# Tuning a minibinder against yeast YLR126C

The surface this binder covers has three parts: the exposed edge of a β-strand, a helix rich in charged side chains, and the loop leading into that helix. It belongs to YLR126C, a putative glutamine amidotransferase from Saccharomycetaceae. The 65-residue binder pairs a short strand with the edge and lays helices over the rest.

Target sequence: MTVKKIAILYTDEDNEWSKPWGNFVDMAIKLLEQTRKLECIAEDVEYEVFHVQKNVFPQLSDLQKDEYLGIYITGSKYDSFDNEIEWIMKLRSFLNEMLTSKTEYPPVAGICFGHQVIAAALGSSVGRNPKGFEGGVVSLKLNSVGQKLFGAQELNLSEVHSDCVFDVPEGYQNWASSEKCQNQGFYRQNRVLTFQGHPEFNSDVAQKGLLKSQDKLTLEEFNRYERQCQELDNNGIQAARNIWRLFLQKI

Starting binder: SVNRITAAEYDEYERLLAAEEAQGFDSFFDSDDDDDRRRRRRLAELLALYGMSLEDYVRGRRAAR

Predicted structure:
Amino acid sequence: MTVKKIAILYTDEDNEWSKPWGNFVDMAIKLLEQTRKLECIAEDVEYEVFHVQKNVFPQLSDLQKDEYLGIYITGSKYDSFDNEIEWIMKLRSFLNEMLTSKTEYPPVAGICFGHQVIAAALGSSVGRNPKGFEGGVVSLKLNSVGQKLFGAQELNLSEVHSDCVFDVPEGYQNWASSEKCQNQGFYRQNRVLTFQGHPEFNSDVAQKGLLKSQDKLTLEEFNRYERQCQELDNNGIQAARNIWRLFLQKI
Amino acid sequence: SVNRITAAEYDEYERLLAAEEAQGFDSFFDSDDDDDRRRRRRLAELLALYGMSLEDYVRGRRAAR
């Protein structure tokens, strides 16, 4: 039995407010491993971390080999639509080539920045949300696609974002929305599943994300988000069940 | 650079981190015990696979309390 790989595309760097709770690679692997164990997934896996922000990318030829279960793209403080930062433009080109090719590449899960950068790479409109910052733990309304994928009417996810995807890429389906953000994720069978929210956040990280963004909110908005953060549980495991199902070619 | 983390290394990392947290962080920088030094050396090696520093991690956790 050959050990299969999950490629983690790390799109961020050290942040002072995130350091005490780990970086996005640690949070991703923790989420995926906790979910693998809870779901009794038998596959033995190895995580390969690519620091794309340092121009370290997987080779497309390596991804063509039947050695990878999937690709996980982390969140980032950077804008996915940036046209001045070389590694971001390279990441969009890399994703466009991989996702539009007739060659069979591993499926892709994208988180926050990762959700946005996939959309941008596919030519969708991505930008600063005119409705403003969305934070705390948010109850997402699942449409018919999301309800079928998750077996639920709603999914709670930690949110910390000012950018959003305005249009779902051609050939993909939106699966959820929130009051501030129509496109909380998009999906293409056996290929892509994305989340604007953060299934990998614990409650401390979610609260830190809200607190660091307090100046982007009115007092009334901040108090509402703080209450939601205290009242709602992040459904990170439920989200990651579908990331695993995607990697195992079951959705 | 490409870092590789096995499921077994993740399990070891979680065990060592839990042991460190159970002892608290008050004596982290001052301990002379050989078992503590061995655990912290290994934990630092495992954290480096994620691109993290044990000293920064511990300082951040103490400050967040």

All structures and outcomes here are computed predictions of binding, with nothing measured in the laboratory. Each mutant is made from and compared with the template, the best design so far. Residues belong to the binder unless marked as the target's.

## 1. V2P

V2, in the loop before the binder's strand, rests on target F50. What happens with proline here?

The mutant comes out behind in the prediction and is dropped. P2 has no steady contact, I5 shifts its packing from target I29 to target Y47, and M52 leaves target D26. Losing the contact with target F50 may be part of the cost.

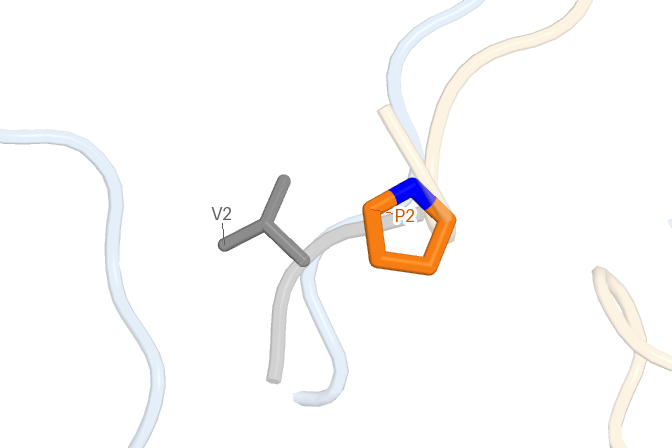
V2P, with the old binder overlaid on the new pose, the old side chain gray and the new one orange; target residues, blue in close-ups, are too distant to appear. Here and below, any dashes link polar atoms that lie close in one sampled model; some don't hold up in repeat predictions, and the text doesn't count them.

## 2. V2Y+I5W

V2 touches target F50, while I5, in the strand, packs against target I29 and pairs its backbone with target Y47. Do aromatic rings suit these positions?

The pair is computed to be strongly unfavorable, and no reliable binding pose emerges. The larger rings may crowd the paired strands, though neither can be blamed individually.

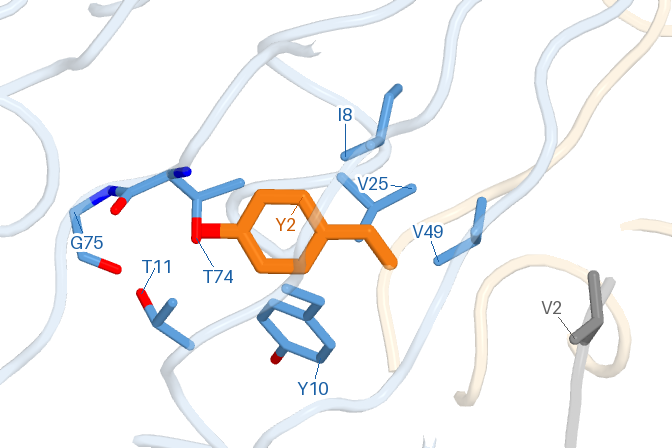
V2Y overlaid on the template's pose, near target Y10, V25 and V49.

## 3. D11E+M52R

D11, in the first helix, forms a salt bridge with target K37 close to target E33. M52, in a loop, lies against target G22, N23 and D26. How do a longer acid and an arginine fare?

They come out far behind in the prediction, with no dependable placement on the target. Arginine may be a poor substitute for methionine's nonpolar packing, or glutamate may feel more repulsion from target E33.

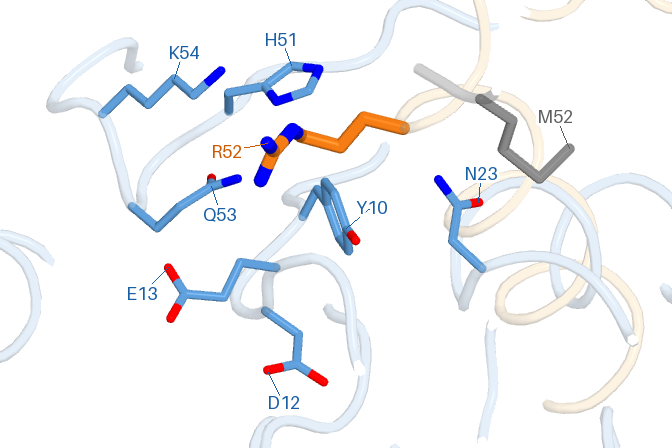
M52R overlaid on the template's pose, near target D12, E13, N23 and H51.

## 4. Y50L

Y50, in the third helix, contacts target V25, D26 and I29, and its backbone hydrogen-bonds to target N23. What does exchanging the ring for leucine do?

The exchange is computed to be strongly favorable, and this mutant becomes the template. L50 keeps the backbone bond but packs only against target D26. Y10 gains hydrogen bonds to the side chain and backbone of that aspartate, E14 no longer sits close to its like charge, and I5 loses contact with target I29. The smaller side chain plausibly lets the first helix settle better around target D26.

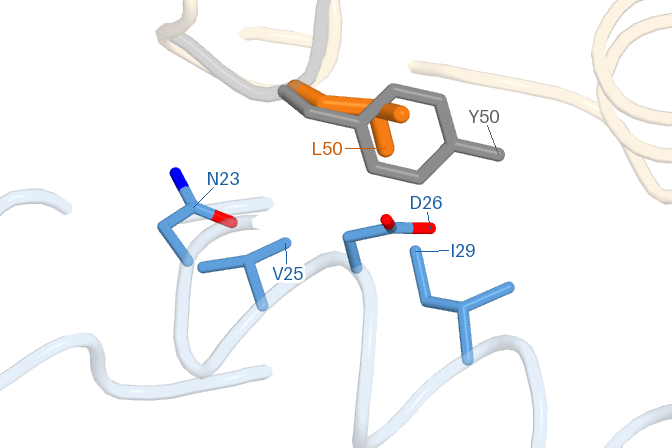
Y50L with target N23, V25, D26 and I29.

## 5. L47M+Y57W

L47, in the third helix, has no steady target contact, and Y57, in the fourth, leans on target G22. How does the binder respond to methionine and tryptophan?

It comes out ahead in the prediction, and both mutations join the template. M47 still has no steady contact, while W57 hydrogen-bonds to the backbone of target P20. The indole NH may help secure this loop, although an internal effect of M47 cannot be excluded.

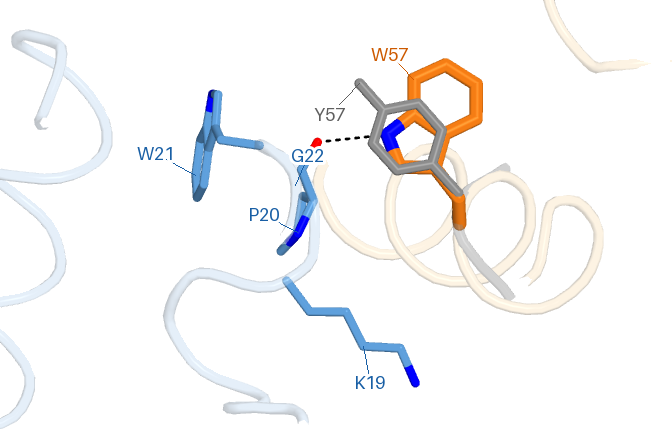
Y57W beside target K19, P20, W21 and G22.

## 6. E14D+L50I+M52I

E14, in the first helix, grazes target K30. L50 and M52 both meet target N23 and D26, and M52 also covers target G22. What comes of a shorter acid and two isoleucines?

The combination is computed to be unfavorable and is set aside. Yet D14 forms a salt bridge with target K30, I50 adds target V25, N3 bonds to target H51, and W57 packs against target P20. I52 does lose target G22, but the contacts, mostly gains, do not explain the result.

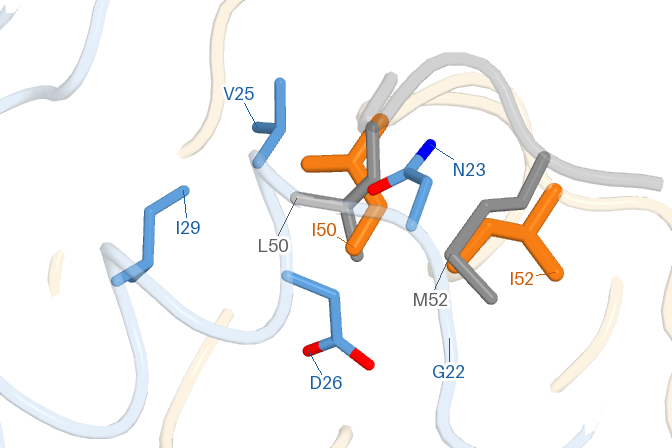
L50I+M52I with target G22, N23, V25, D26 and I29.

## 7. E14R

E14 makes only glancing contact with target K30. Does reversing its charge matter?

The prediction is essentially unchanged, so the template stays. R14 forms a salt bridge with target D26 and lies along target K30, whose backbone gains a hydrogen bond from Y10. Repulsion between arginine and lysine may offset these additions.

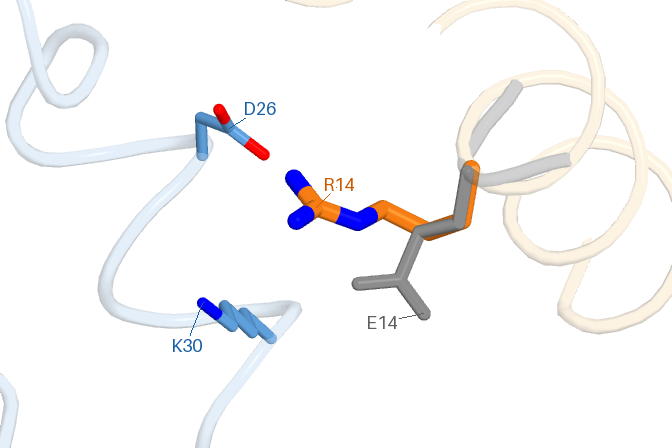
E14R with target D26 and K30.

## 8. I5V+T6M+G51L

In the strand, I5 pairs with target Y47 and T6 brushes target V45 and E46. The loop residue G51 lightly touches target N23 and H51. What if the first shrinks and the other two grow?

The mutant falls far behind in the prediction and has no convincing bound pose. Leucine may not fit a turn made with glycine, or the strand may be disturbed; the effects cannot be separated.

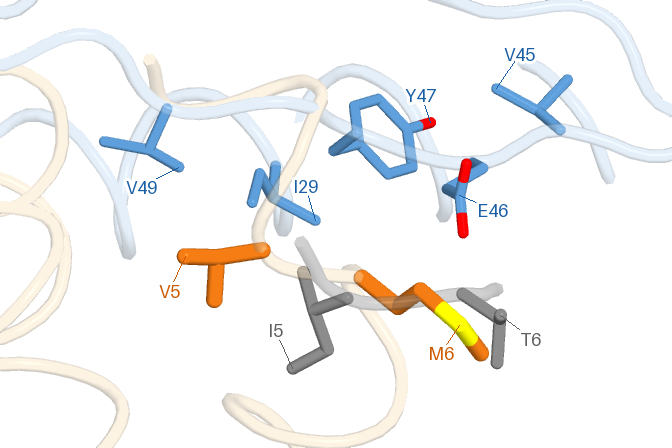
I5V+T6M overlaid on the template's pose, near target I29, V45, E46, Y47 and V49.

## 9. Y10I

Y10, in the first helix, hydrogen-bonds to target D26 and lies across target I29 and K30. How does a purely nonpolar side chain compare?

Isoleucine is computed to be strongly unfavorable, leaving the binder's placement uncertain. It has neither tyrosine's reach nor its hydroxyl, which suggests that hydrophobicity alone is insufficient here.

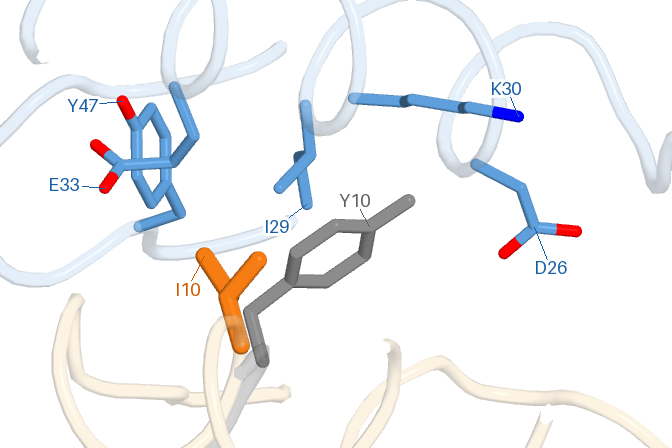
Y10I with target D26, I29, K30, E33 and Y47.

## 10. R4N+Y10R+M52Q

R4, in the strand, lies over target E46 and E48. Y10 engages target D26, I29 and K30, and M52 covers target G22, N23 and D26. What do three polar replacements bring?

They put the mutant far behind in the prediction, without a trustworthy pose. All three positions supply packing in the template, so the loss could stem from any of them.

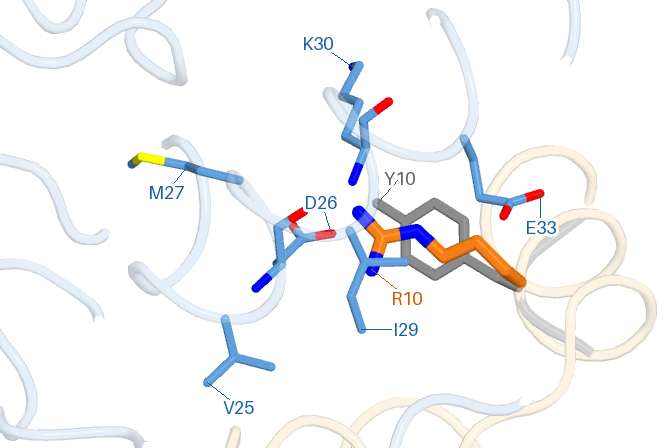
Y10R overlaid on the template's pose, near target D26, I29, K30 and E33.

## 11. T6K+D11Q+W57D

T6 skims target V45 and E46, D11 pairs with target K37, and W57 bonds to the backbone of target P20. How does changing the charge at all three play out?

The set is computed to be strongly unfavorable, and no clear binding mode is found. Glutamine cannot keep the salt bridge and aspartate cannot donate tryptophan's hydrogen bond, so either might contribute, as might the added lysine.

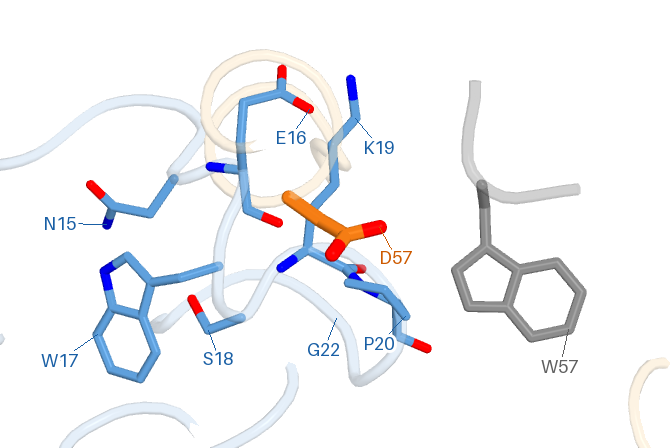
W57D overlaid on the template's pose, near target E16, K19, P20 and G22.

## 12. W57N

W57 offers its ring NH to the backbone of target P20. What happens when a small amide takes its place?

The mutant comes out about level in the prediction, and the template keeps W57. N57 bonds to the backbone of neighboring target K19 instead. A hydrogen bond to this loop may therefore matter more than a large ring.

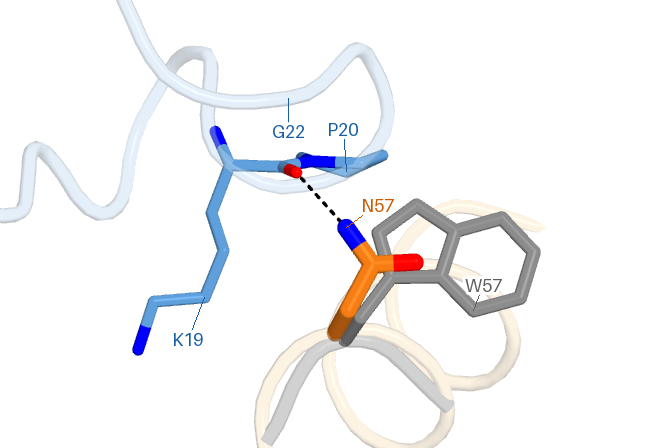
W57N beside target K19, P20 and G22.

## 13. Y10S

Y10 uses both ring and hydroxyl to engage target D26, I29 and K30. Is a hydroxyl on a short side chain equivalent?

Serine comes out far behind in the prediction, with no reliable pose. Its hydroxyl probably cannot reach the same partners. Together with Y10I, this suggests that the site needs tyrosine's combination of length, flat surface and polar tip.

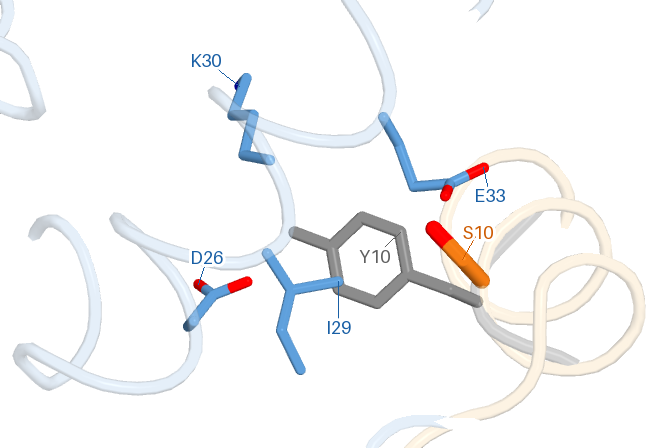
Y10S overlaid on the template's pose, near target D26, I29, K30 and E33.

## 14. A64D

A64, near the end of the fourth helix, touches target P20. What does a negative charge do here?

The mutation is computed to be roughly neutral and is not kept. D64 packs against target W21 and forms a salt bridge with target K208. At the rim of an interface, such a bridge may gain little over contact with water.

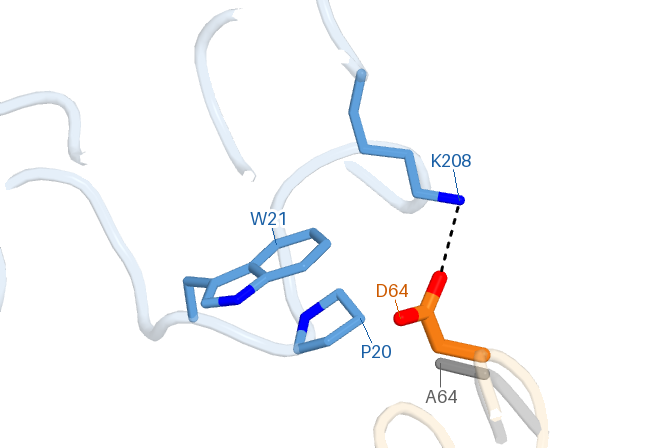
A64D with target P20, W21 and K208.

## 15. E14R+D34P+G60A

E14 just reaches target K30, D34 in the third helix has no steady target contact, and G60 in the fourth grazes target P20. How do arginine, proline and alanine perform together?

This mutant comes out ahead in the prediction and becomes the template. R14 again bridges to target D26, and Y10 bonds to the backbone of target K30. A60 packs against target K19 and P20, W57 gains packing on that proline as A64 loses it, and N3 bonds to target H51.

Since E14R alone makes little difference, the gain probably involves the other mutations. Alanine may fill a small gap and steady its helix, while proline could stiffen the start of the third helix, but neither is tested alone.

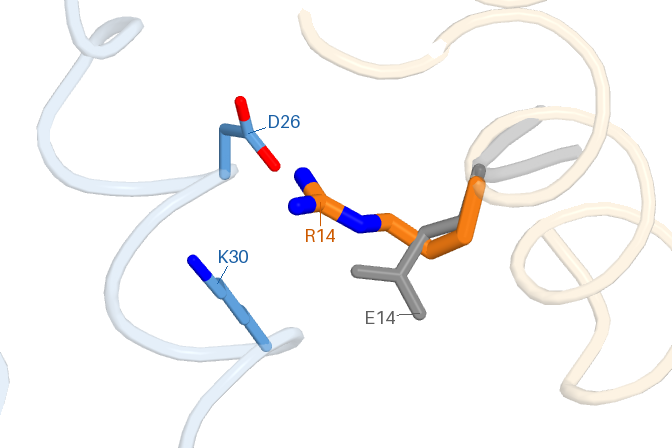
E14R beside target D26 and K30.

## 16. A44G

A44, in the third helix, makes no lasting contact with the target. Does its methyl group count?

The prediction hardly moves, and A44 stays. G44 also lacks steady contact, although Y10 adds packing against target E33. The helix appears to tolerate glycine at this spot away from the interface.

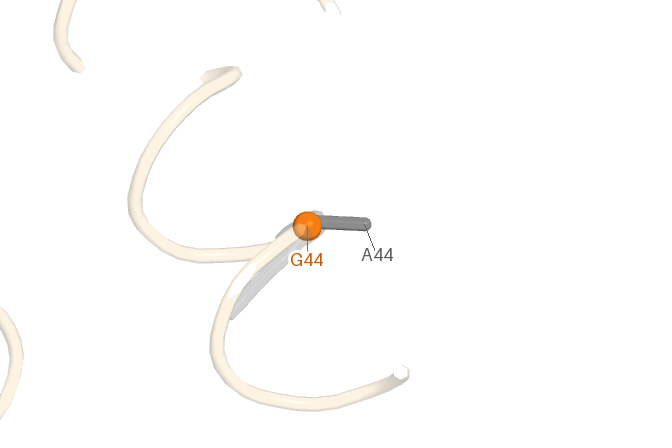
A44G, with no target residue near enough to show.

## 17. V2P+A19I

V2 now rests on target E48 and F50, while A19, in the first helix, has no steady target partner. What do proline and isoleucine do in this template?

They are computed to be about neutral, so the template stands. P2 retains target F50, I19 makes no steady contact, and N3 loses its bond to target H51. Keeping target F50 may explain the difference from the first mutant, though both the changed template and A19I could play a part.

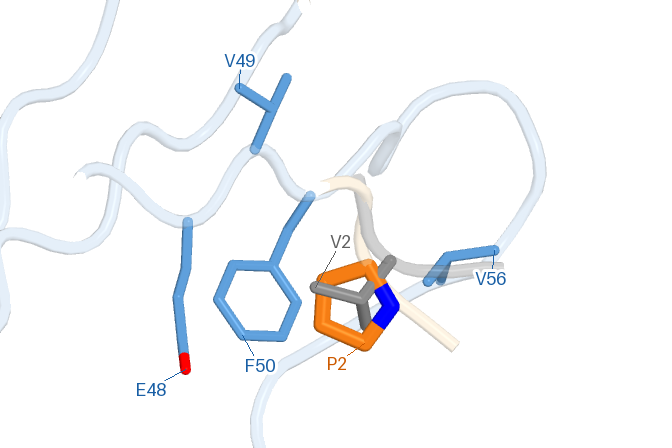
V2P with target E48, V49, F50 and V56.

## What this target wants from a binder

The best design carries E14R+D34P+L47M+Y50L+Y57W+G60A. It comes out far ahead of the start in the prediction, with a confidently modelled interface.

Final binder: SVNRITAAEYDEYRRLLAAEEAQGFDSFFDSDDPDDRRRRRRLAELMALLGMSLEDWVRARRAAR

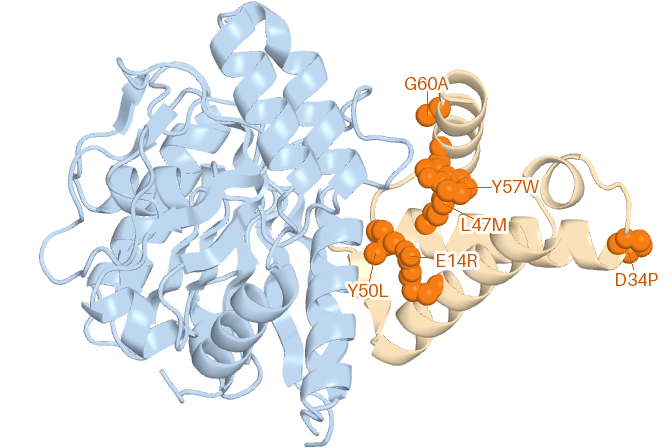
The final complex, with the target pale blue, the binder pale orange and the side chains that differ from the start as orange spheres.

On the target's helix, the predictions favor tyrosine at position 10, lying across target I29 and K30 and bonding to target D26. Y13, R14, L50 and M52 surround the same aspartate. Leucine is strongly preferred to tyrosine at 50, while position 14 accepts glutamate or arginine. M52 and D11, the partner of target K37, seem worth keeping, although they are changed only in combinations.

Along the strand edge, the modelled interface relies on backbone bonds from N3, I5 and A7 to target V49, Y47 and V45, supported by packing from V2 and R4. At the target's loop, the favored designs have a hydrogen-bond donor at 57, where tryptophan and asparagine do similarly well, and the best also places a small alanine at 60.

The predictions argue against shortening Y10 and, less directly, against adding bulk to the strand or at G51. They give little reward for an extra salt bridge alone, and favor a good fit around target D26 over simply adding contacts.